# Nanobody substitutions against tubulin-specific chaperone A

The target is tubulin-specific chaperone A from Trebouxiaceae: MADQEIRQVKIKTGSVRRLAKELALYEKEREAEQAKVDRLKADGAEIHDLKHAENVLAEASMMIPDTRQRLQAALGDLKYLVAEVEDNPDVIASEEFAAAKAIIAEMEPLFQ

The starting nanobody, numbered sequentially, is: EVQLVESGGGLVQAGGSLRLSCVASGITNELFLMAWYRQPPGNERDWVATIMAGRTTYADSVKGRFTVSRDNAKNTLYLQMNSLEPEDTATYYCWDLMNDIWGQGTLVTVSS

A model of the two together, with the target as the first chain:
């Protein structure tokens, strides 16, 4: 029944979208923390303050590879499901299927 | 409440250029996860380009001709379209993936 398949497409699309948001937020944080570290160095800040900022930068930097790997896995999961259900006319007519196809096209270049 | 308004569409001759704008209002995430899509007349909405943090990606059909940029001070996402072809005729939409908000679209018509 198409309702189950449409629900699964929606769920897996949501997982990809959530991980894409997380990755973007970590990258934004890393950029901001890098700028802070660069500014503290230029201003000759005390070593304790610089070390603290560098620790925060390191934490943000470490989260990115893990989140990227999880996004890649979620994307693979969604692509597999889309391939399994693409011969069902009721599923391919759904907004959920269209959203899945869109996020796949958008995210796939990140892993080429 | 986030709203997206596209502008800059119009009629242009093949080989010409156009720059689209997408102005974001309301609470935003500094345009860190945004995309351009287009819908040719009578067809499905196709992915064009994405900006994720500092990274930009493009559909193969527009690589080398289209460039995404942003101006966070103006809360504006841009799509510079060069070497336009009749196949680029479509309504162009911007999409904020963080908030899952679409703009209303701006029509681009490329005549031969």
């Amino acid at each position: 029944m198409a309702d189950q398949e449409i629900r699964q497409v929606k769920i897996k699309t949501g997982s990809v979208r959530r991980l894409a948001k997380e990755l973007a937020l970590y990258e934004k944080e890393r950029e901001a923390e890098q700028a802070k570290v660069d500014r503290l160095k230029a201003d000759g800040a005390e070593i304790h303050d610089l070390k603290h900022a560098e620790n925060v930068l390191a934490e943000a930097s470490m989260m990115i590879p893990d989140t990227r790997q999880r996004l890649q896995a979620a994307l693979g999961d969604l692509k597999y499901l889309v391939a399994e259900v693409e011969d069902n006319p009721d599923v391919i007519a759904s907004e959920e299927f269209a959203a899945a196809k869109a996020i796949i096209a958008e995210m796939e270049p990140l892993f080429q | 409440e986030v709203q997206l308004v596209e502008s800059g569409g119009g009629l242009v001759q093949a080989g010409g250029s156009l720059r689209l704008s997408c102005v974001a209002s309301g609470i935003t995430n500094e345009l860190f996860l945004m995309a351009w899509y287009r819908q040719p007349p009578g067809n499905e909405r196709d992915w064009v380009a994405t900006i994720m943090a500092g990274r930009t990606t493009y559909a193969d059909s527009v690589k080398g001709r289209f460039t995404v940029s942003r101006d966070n001070a103006k809360n504006t996402l841009y799509l510079q379209m060069n070497s336009l072809e009749p196949e680029d005729t479509a309504t162009y939409y911007c999409w904020d993936l963080m908030n899952d908000i679409w703009g209303q679209g701006t029509l681009v018509t490329v005549s031969s």

All structures and binding effects here are a model's presumably reasonable guesses, not measurements.

## Trial 1

Problem: Binder Glu30 forms a salt bridge with target Lys28, against which binder Phe32 rests. Does changing glutamate 30 to glutamine and phenylalanine 32 to tryptophan impair binding?

Solution: Yes, predicted binding is impaired, so the starting design remains the parent. Trp32 contacts target Ala24, Glu27, Lys28 and Glu31, but apparently cannot offset the lost salt bridge.

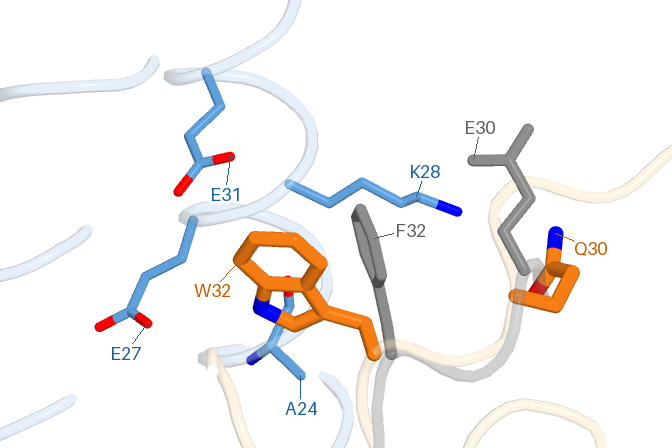
Glutamate 30 to glutamine and phenylalanine 32 to tryptophan (old gray, new orange), with target Ala24, Glu27, Lys28 and Glu31 (blue). These views use one predicted model apiece and draw its polar contacts as dashes; some don't hold up in repeat predictions, and the text doesn't count them.

## Trial 2

Problem: Binder Asn29 grazes target Lys28; binder Arg55 sits near the similarly charged target Arg68. Is binding lost with asparagine 29 to tryptophan and arginine 55 to isoleucine?

Solution: Yes, predicted binding declines. Trp29 adds no contact and Ile55 makes no steady one, so any relief of repulsion seems insufficient.

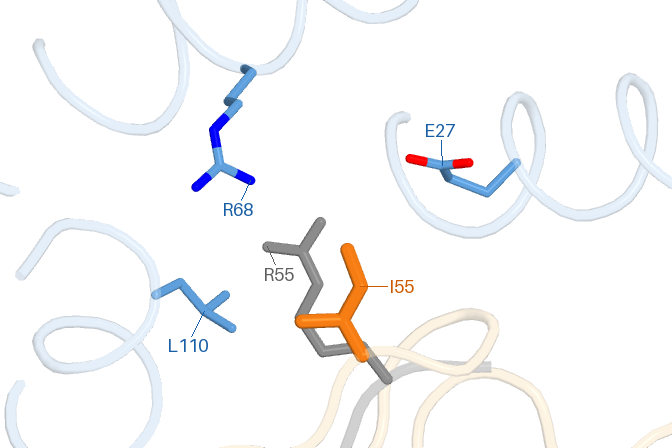
Arginine 55 to isoleucine, with target Glu27 and Arg68.

## Trial 3

Problem: Binder Leu33 lies against target Ala20, Lys21 and Ala24; binder Leu97 skims target Arg17, Lys21, Glu106 and Met107. Do leucine 33 to threonine and leucine 97 to valine leave binding intact?

Solution: No, predicted binding is greatly impaired, with no reliable pose. Shorter side chains may leave gaps.

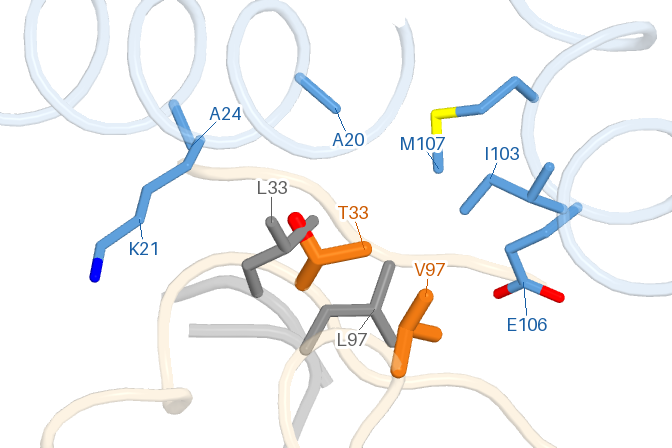
Leucine 33 to threonine and leucine 97 to valine, with target Lys21 and Glu106.

## Trial 4

Problem: Binder Glu30 and Phe32 both engage target Lys28. Tell me whether changing glutamate 30 and phenylalanine 32 to tryptophan affects binding.

Solution: It seems to: predicted binding weakens. Trp32 covers target Glu27, Lys28 and Glu31, but Trp30 finds no stable partner. Losing the negative charge may again matter.

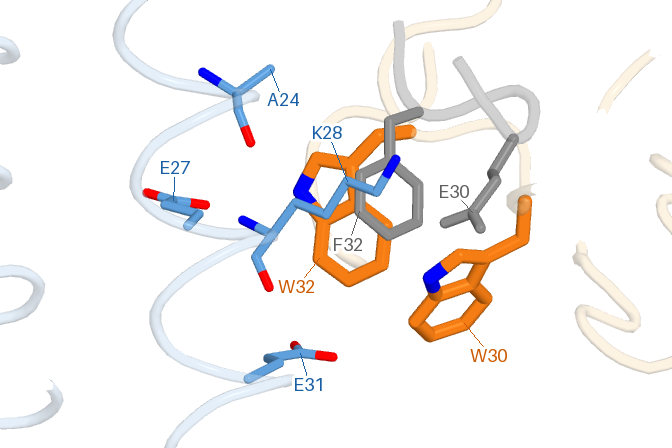
Glutamate 30 and phenylalanine 32 to tryptophan, with target Lys28 and Glu31.

## Trial 5

Problem: Binder Ala35 and Leu97 make only glancing contacts, both with target Glu106. Does changing alanine 35 to leucine and leucine 97 to isoleucine impair binding?

Solution: Yes, predicted binding suffers badly, and placement becomes uncertain. Extra bulk or altered branching may crowd the interface.

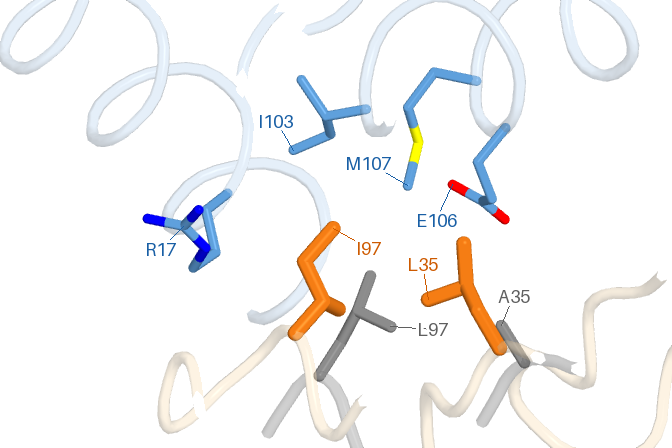
Alanine 35 to leucine and leucine 97 to isoleucine, with target Arg17 and Glu106.

## Trial 6

Problem: Binder Thr57 meets target Pro109; binder Trp95 meets target Arg17. Is binding lost with threonine 57 to isoleucine and tryptophan 95 to phenylalanine?

Solution: Yes, modelled binding declines. Ile57 shifts to target Glu106 and Leu110, and binder Asp100 pairs with target Lys21. The smaller Phe95 hardly reaches Arg17, perhaps outweighing those gains.

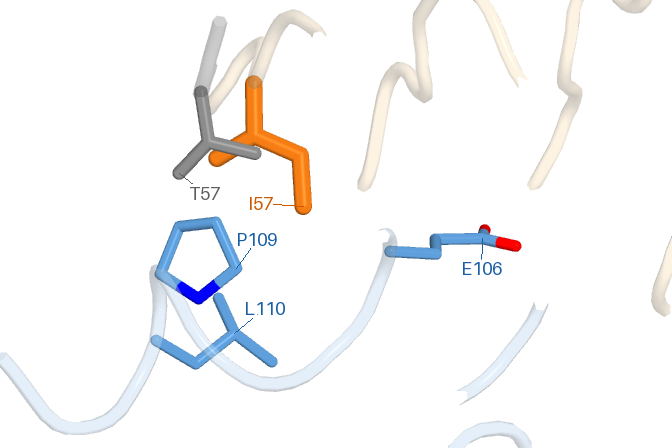
Threonine 57 to isoleucine, with target Glu106, Pro109 and Leu110.

## Trial 7

Problem: In CDR2, binder Met52 contacts target Leu23, Ala24 and Leu110; binder Ala53 contacts target Glu27. Do methionine 52 to phenylalanine and alanine 53 to valine leave binding intact?

Solution: Yes, and predicted binding improves greatly, making this the parent. Phe52 additionally reaches target Ala20, Val53 adds target Ala24 and Lys28, and binder Arg55 gains a salt bridge to Glu27. Together, the substitutions probably cover this largely nonpolar helical patch more snugly.

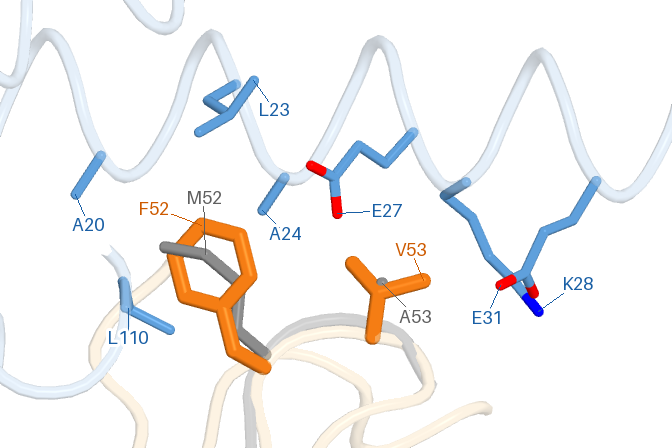
Methionine 52 to phenylalanine and alanine 53 to valine, with target Ala20, Leu23, Ala24 and Glu27.

## Trial 8

Problem: Binder Ala35 grazes target Glu106; binder Arg55 pairs with target Glu27. Tell me whether alanine 35 to valine and arginine 55 to histidine affect binding.

Solution: They seem to: predicted binding weakens sharply. Val35 presses against Glu106, binder Thr50 loses its hydrogen bond there, and His55 scarcely reaches Glu27. Short, mostly neutral histidine probably cannot replace arginine's salt bridge.

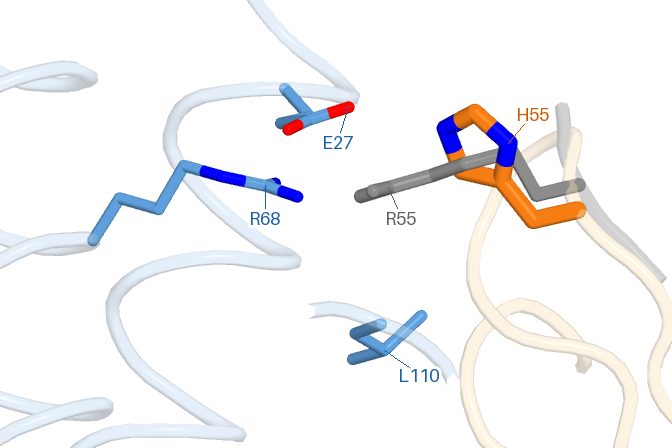
Arginine 55 to histidine, with target Glu27 and Arg68.

## Trial 9

Problem: Binder Phe32 covers target Ala24, Leu25 and Lys28; binder Met98 contacts target Lys21 and Leu25. Does changing phenylalanine 32 and methionine 98 to glutamate impair binding?

Solution: Yes, predicted binding is severely impaired, without a dependable pose. Despite the nearby lysines, burying charges against Leu25 is probably costly.

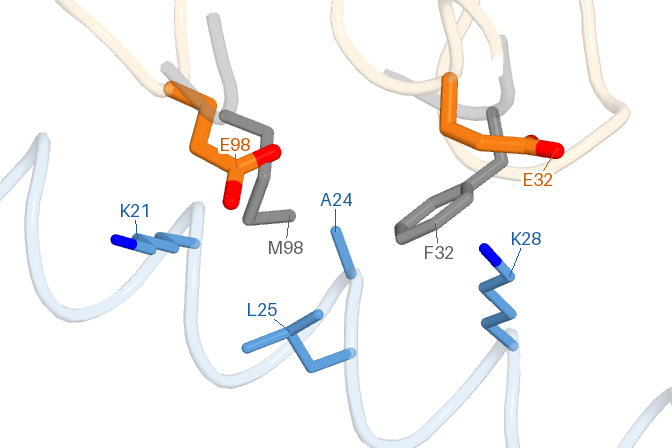
Phenylalanine 32 and methionine 98 to glutamate, with target Lys21, Leu25 and Lys28.

## Trial 10

Problem: Binder Arg55 pairs with target Glu27; binder Thr57 touches target Pro109. Is binding lost with arginine 55 to tryptophan and threonine 57 to alanine?

Solution: Yes, computed binding declines steeply. Ala57 still touches Pro109, and Trp55 lies against target Arg68 and Leu110, apparently a poor exchange for the salt bridge.

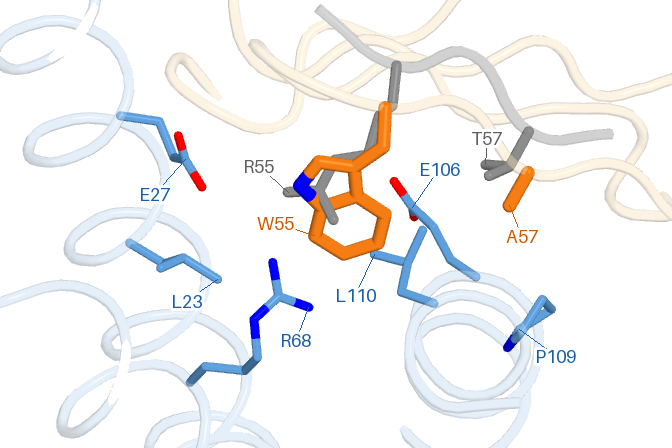
Arginine 55 to tryptophan and threonine 57 to alanine, with target Glu27, Arg68 and Pro109.

## Trial 11

Problem: Binder Leu33 touches target Lys21; binder Thr57 touches target Pro109. Do leucine 33 to proline and threonine 57 to valine leave binding intact?

Solution: No, predicted binding is much weaker, and no convincing pose emerges. Proline may distort the CDR1 backbone.

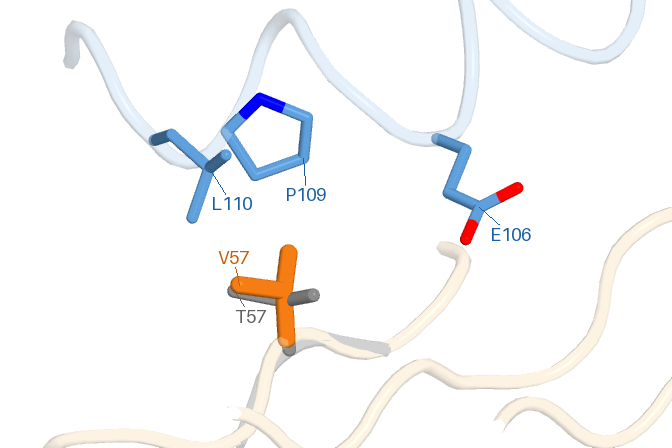
Threonine 57 to valine, overlaid on the parent's pose, with target Pro109.

## Trial 12

Problem: Binder Leu33 meets target Lys21; binder Phe52 covers target Ala20, Leu23, Ala24 and Leu110. Tell me whether leucine 33 to lysine and phenylalanine 52 to tyrosine affect binding.

Solution: They seem to: predicted binding weakens drastically, leaving placement uncertain. Lys33 may repel Lys21, and tyrosine's hydroxyl may suit the nonpolar patch poorly.

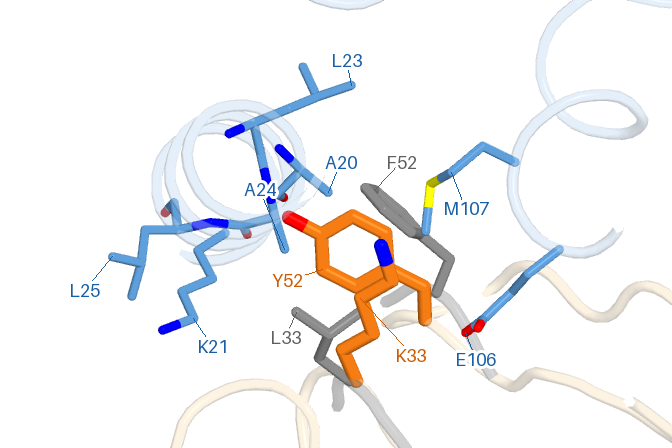
Leucine 33 to lysine and phenylalanine 52 to tyrosine, overlaid on the parent's pose, with target Lys21 and Leu23.

## Trial 13

Problem: Binder Leu33 contacts target Lys21; binder Val53 contacts target Ala24, Glu27 and Lys28. Does changing leucine 33 to arginine and valine 53 to isoleucine impair binding?

Solution: Yes, modelled binding is greatly impaired, with no trustworthy pose. A bulky positive charge beside Lys21 is a plausible cause.

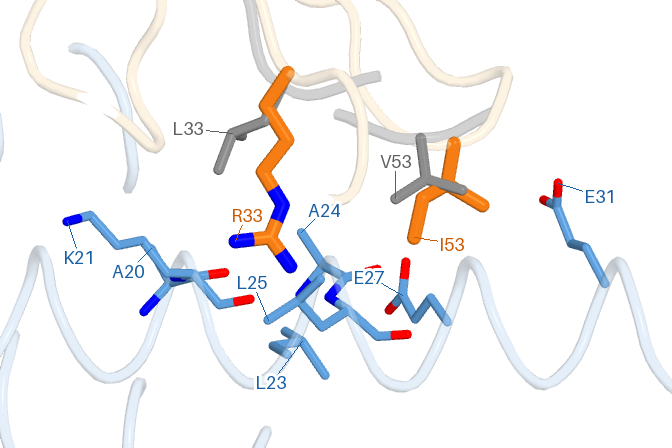
Leucine 33 to arginine and valine 53 to isoleucine, overlaid on the parent's pose, with target Lys21 and Glu27.

## Trial 14

Problem: Binder Phe32 and Val53 share target Ala24 and Lys28. Is binding lost with phenylalanine 32 to glutamate and valine 53 to lysine?

Solution: Yes, predicted binding falls sharply, and the pose is unresolved. Charged groups probably make poor cover for nonpolar Ala24.

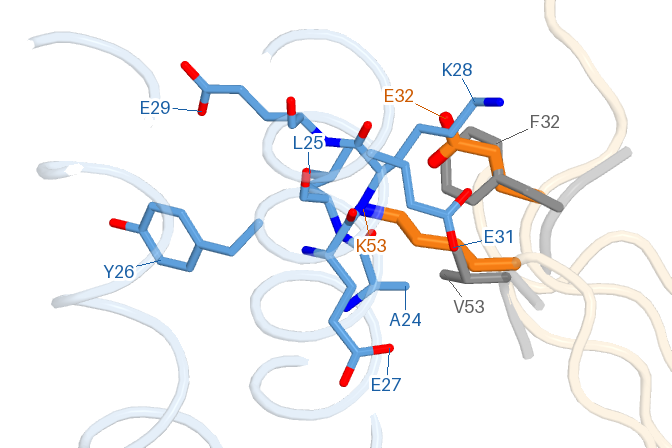
Phenylalanine 32 to glutamate and valine 53 to lysine, overlaid on the parent's pose, with target Ala24 and Lys28.

## Trial 15

Problem: Binder Glu30 pairs with target Lys28; binder Phe52 spans target Ala20, Leu23, Ala24 and Leu110. Do glutamate 30 to aspartate and phenylalanine 52 to leucine leave binding intact?

Solution: No, predicted binding is far weaker. Asp30 keeps the salt bridge, but Leu52 loses Ala20 and Leu23, suggesting that it underfills the patch.

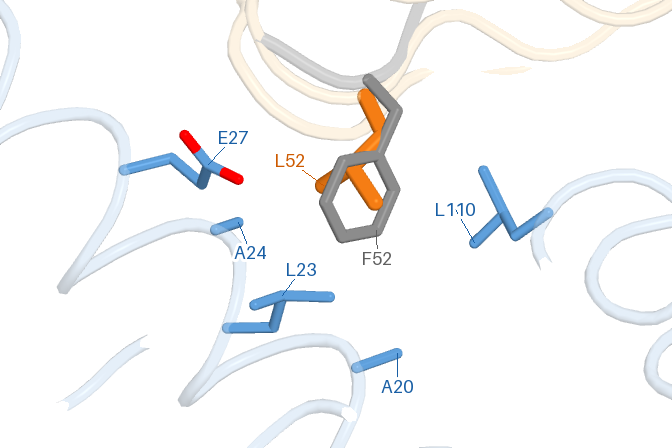
Phenylalanine 52 to leucine, with target Ala20, Leu23 and Leu110.

## Trial 16

Problem: Binder Thr50 hydrogen-bonds to target Glu106; binder Phe52 occupies the patch around target Leu23. Tell me whether threonine 50 to proline and phenylalanine 52 to tyrosine affect binding.

Solution: They seem to: predicted binding weakens severely, with no settled pose. Proline may disrupt the strand entering CDR2, and the added hydroxyl is again suspect.

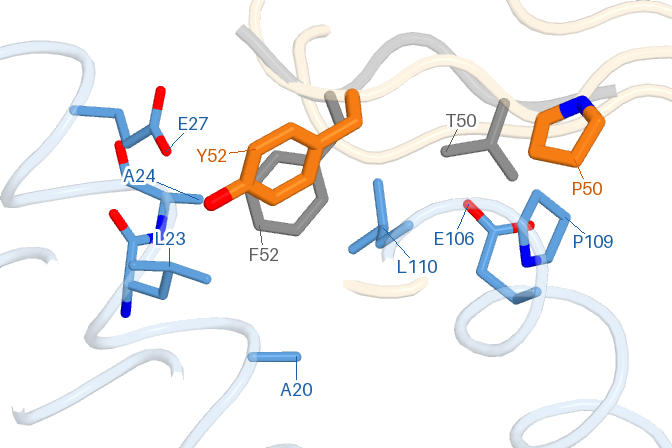
Threonine 50 to proline and phenylalanine 52 to tyrosine, with target Leu23 and Glu106.

## Trial 17

Problem: Binder Phe52 covers the same patch; binder Asp100 brushes target Arg17. Does changing phenylalanine 52 to isoleucine and aspartate 100 to proline impair binding?

Solution: Yes, computed binding is badly impaired, and placement is unreliable. Isoleucine may underfill the patch, while proline may bend CDR3.

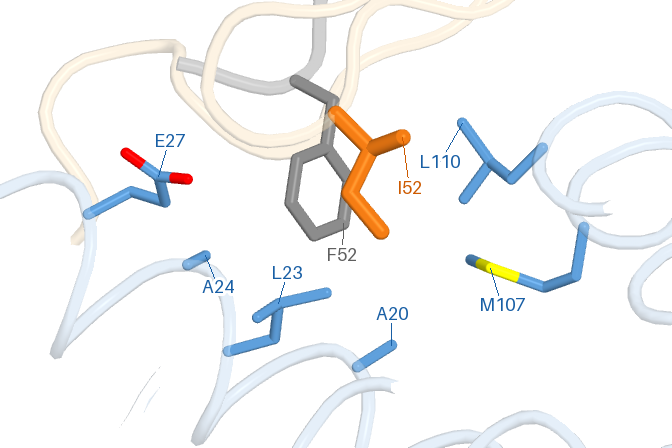
Phenylalanine 52 to isoleucine, with target Ala20, Leu23 and Leu110.

## Trial 18

Problem: Binder Phe32 covers target Ala24, Leu25 and Lys28; binder Asp100 brushes target Arg17. Is binding lost with phenylalanine 32 to leucine and aspartate 100 to glutamate?

Solution: No, predicted binding strengthens, and both substitutions are kept. Leu32 retains only Lys28, but Glu100 forms salt bridges with target Arg17 and Lys21. Binder Trp95 replaces Thr50 in hydrogen-bonding to target Glu106. Glutamate's longer reach probably helps, though neither substitution is tested alone.

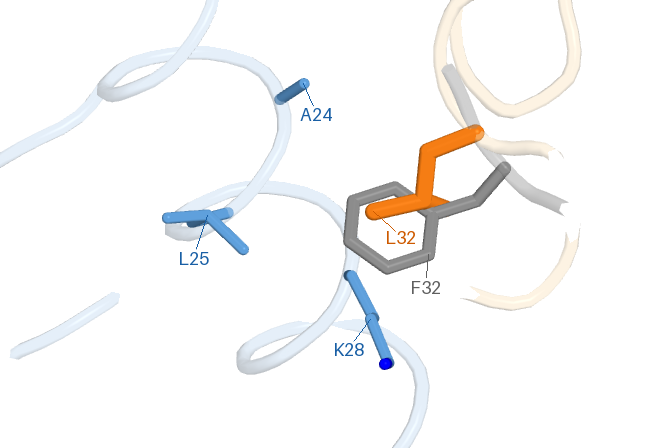
Phenylalanine 32 to leucine, with target Ala24, Leu25 and Lys28.

## What the predictions favor

The best design carries Leu32, Phe52, Val53 and Glu100, has a confidently modelled interface, and is predicted to bind far better than the start: EVQLVESGGGLVQAGGSLRLSCVASGITNELLLMAWYRQPPGNERDWVATIFVGRTTYADSVKGRFTVSRDNAKNTLYLQMNSLEPEDTATYYCWDLMNEIWGQGTLVTVSS

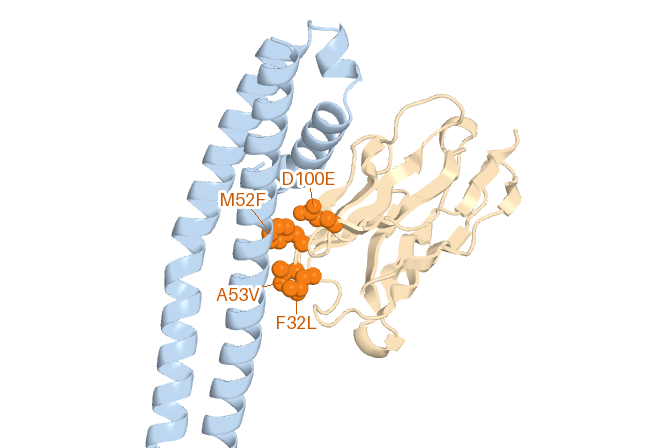
The final complex, with the target pale blue, the binder pale orange and substituted side chains as orange spheres.

The predictions favor a nonpolar center: binder Phe52, Val53 and Leu33 over target Ala20, Leu23, Ala24 and Leu110, with binder Met98 against target Leu25. Aromatic binder residues Tyr37, Trp47 and Trp95 surround target Glu106.

Around this center, they favor long, complementary charges: binder Arg55 for target Glu27, and binder Glu100 for target Arg17 and Lys21. Beside target Lys28, they favor a nonpolar binder residue 32 and Glu30, although the latter's salt bridge is absent from the final model.

Because substitutions come in pairs, individual blame is tentative. Still, the predictions disfavor charges at binder positions 32, 33, 53 and 98, extra bulk at 35, prolines at 33, 50 and 100, and replacing Phe52 with tyrosine, leucine or isoleucine.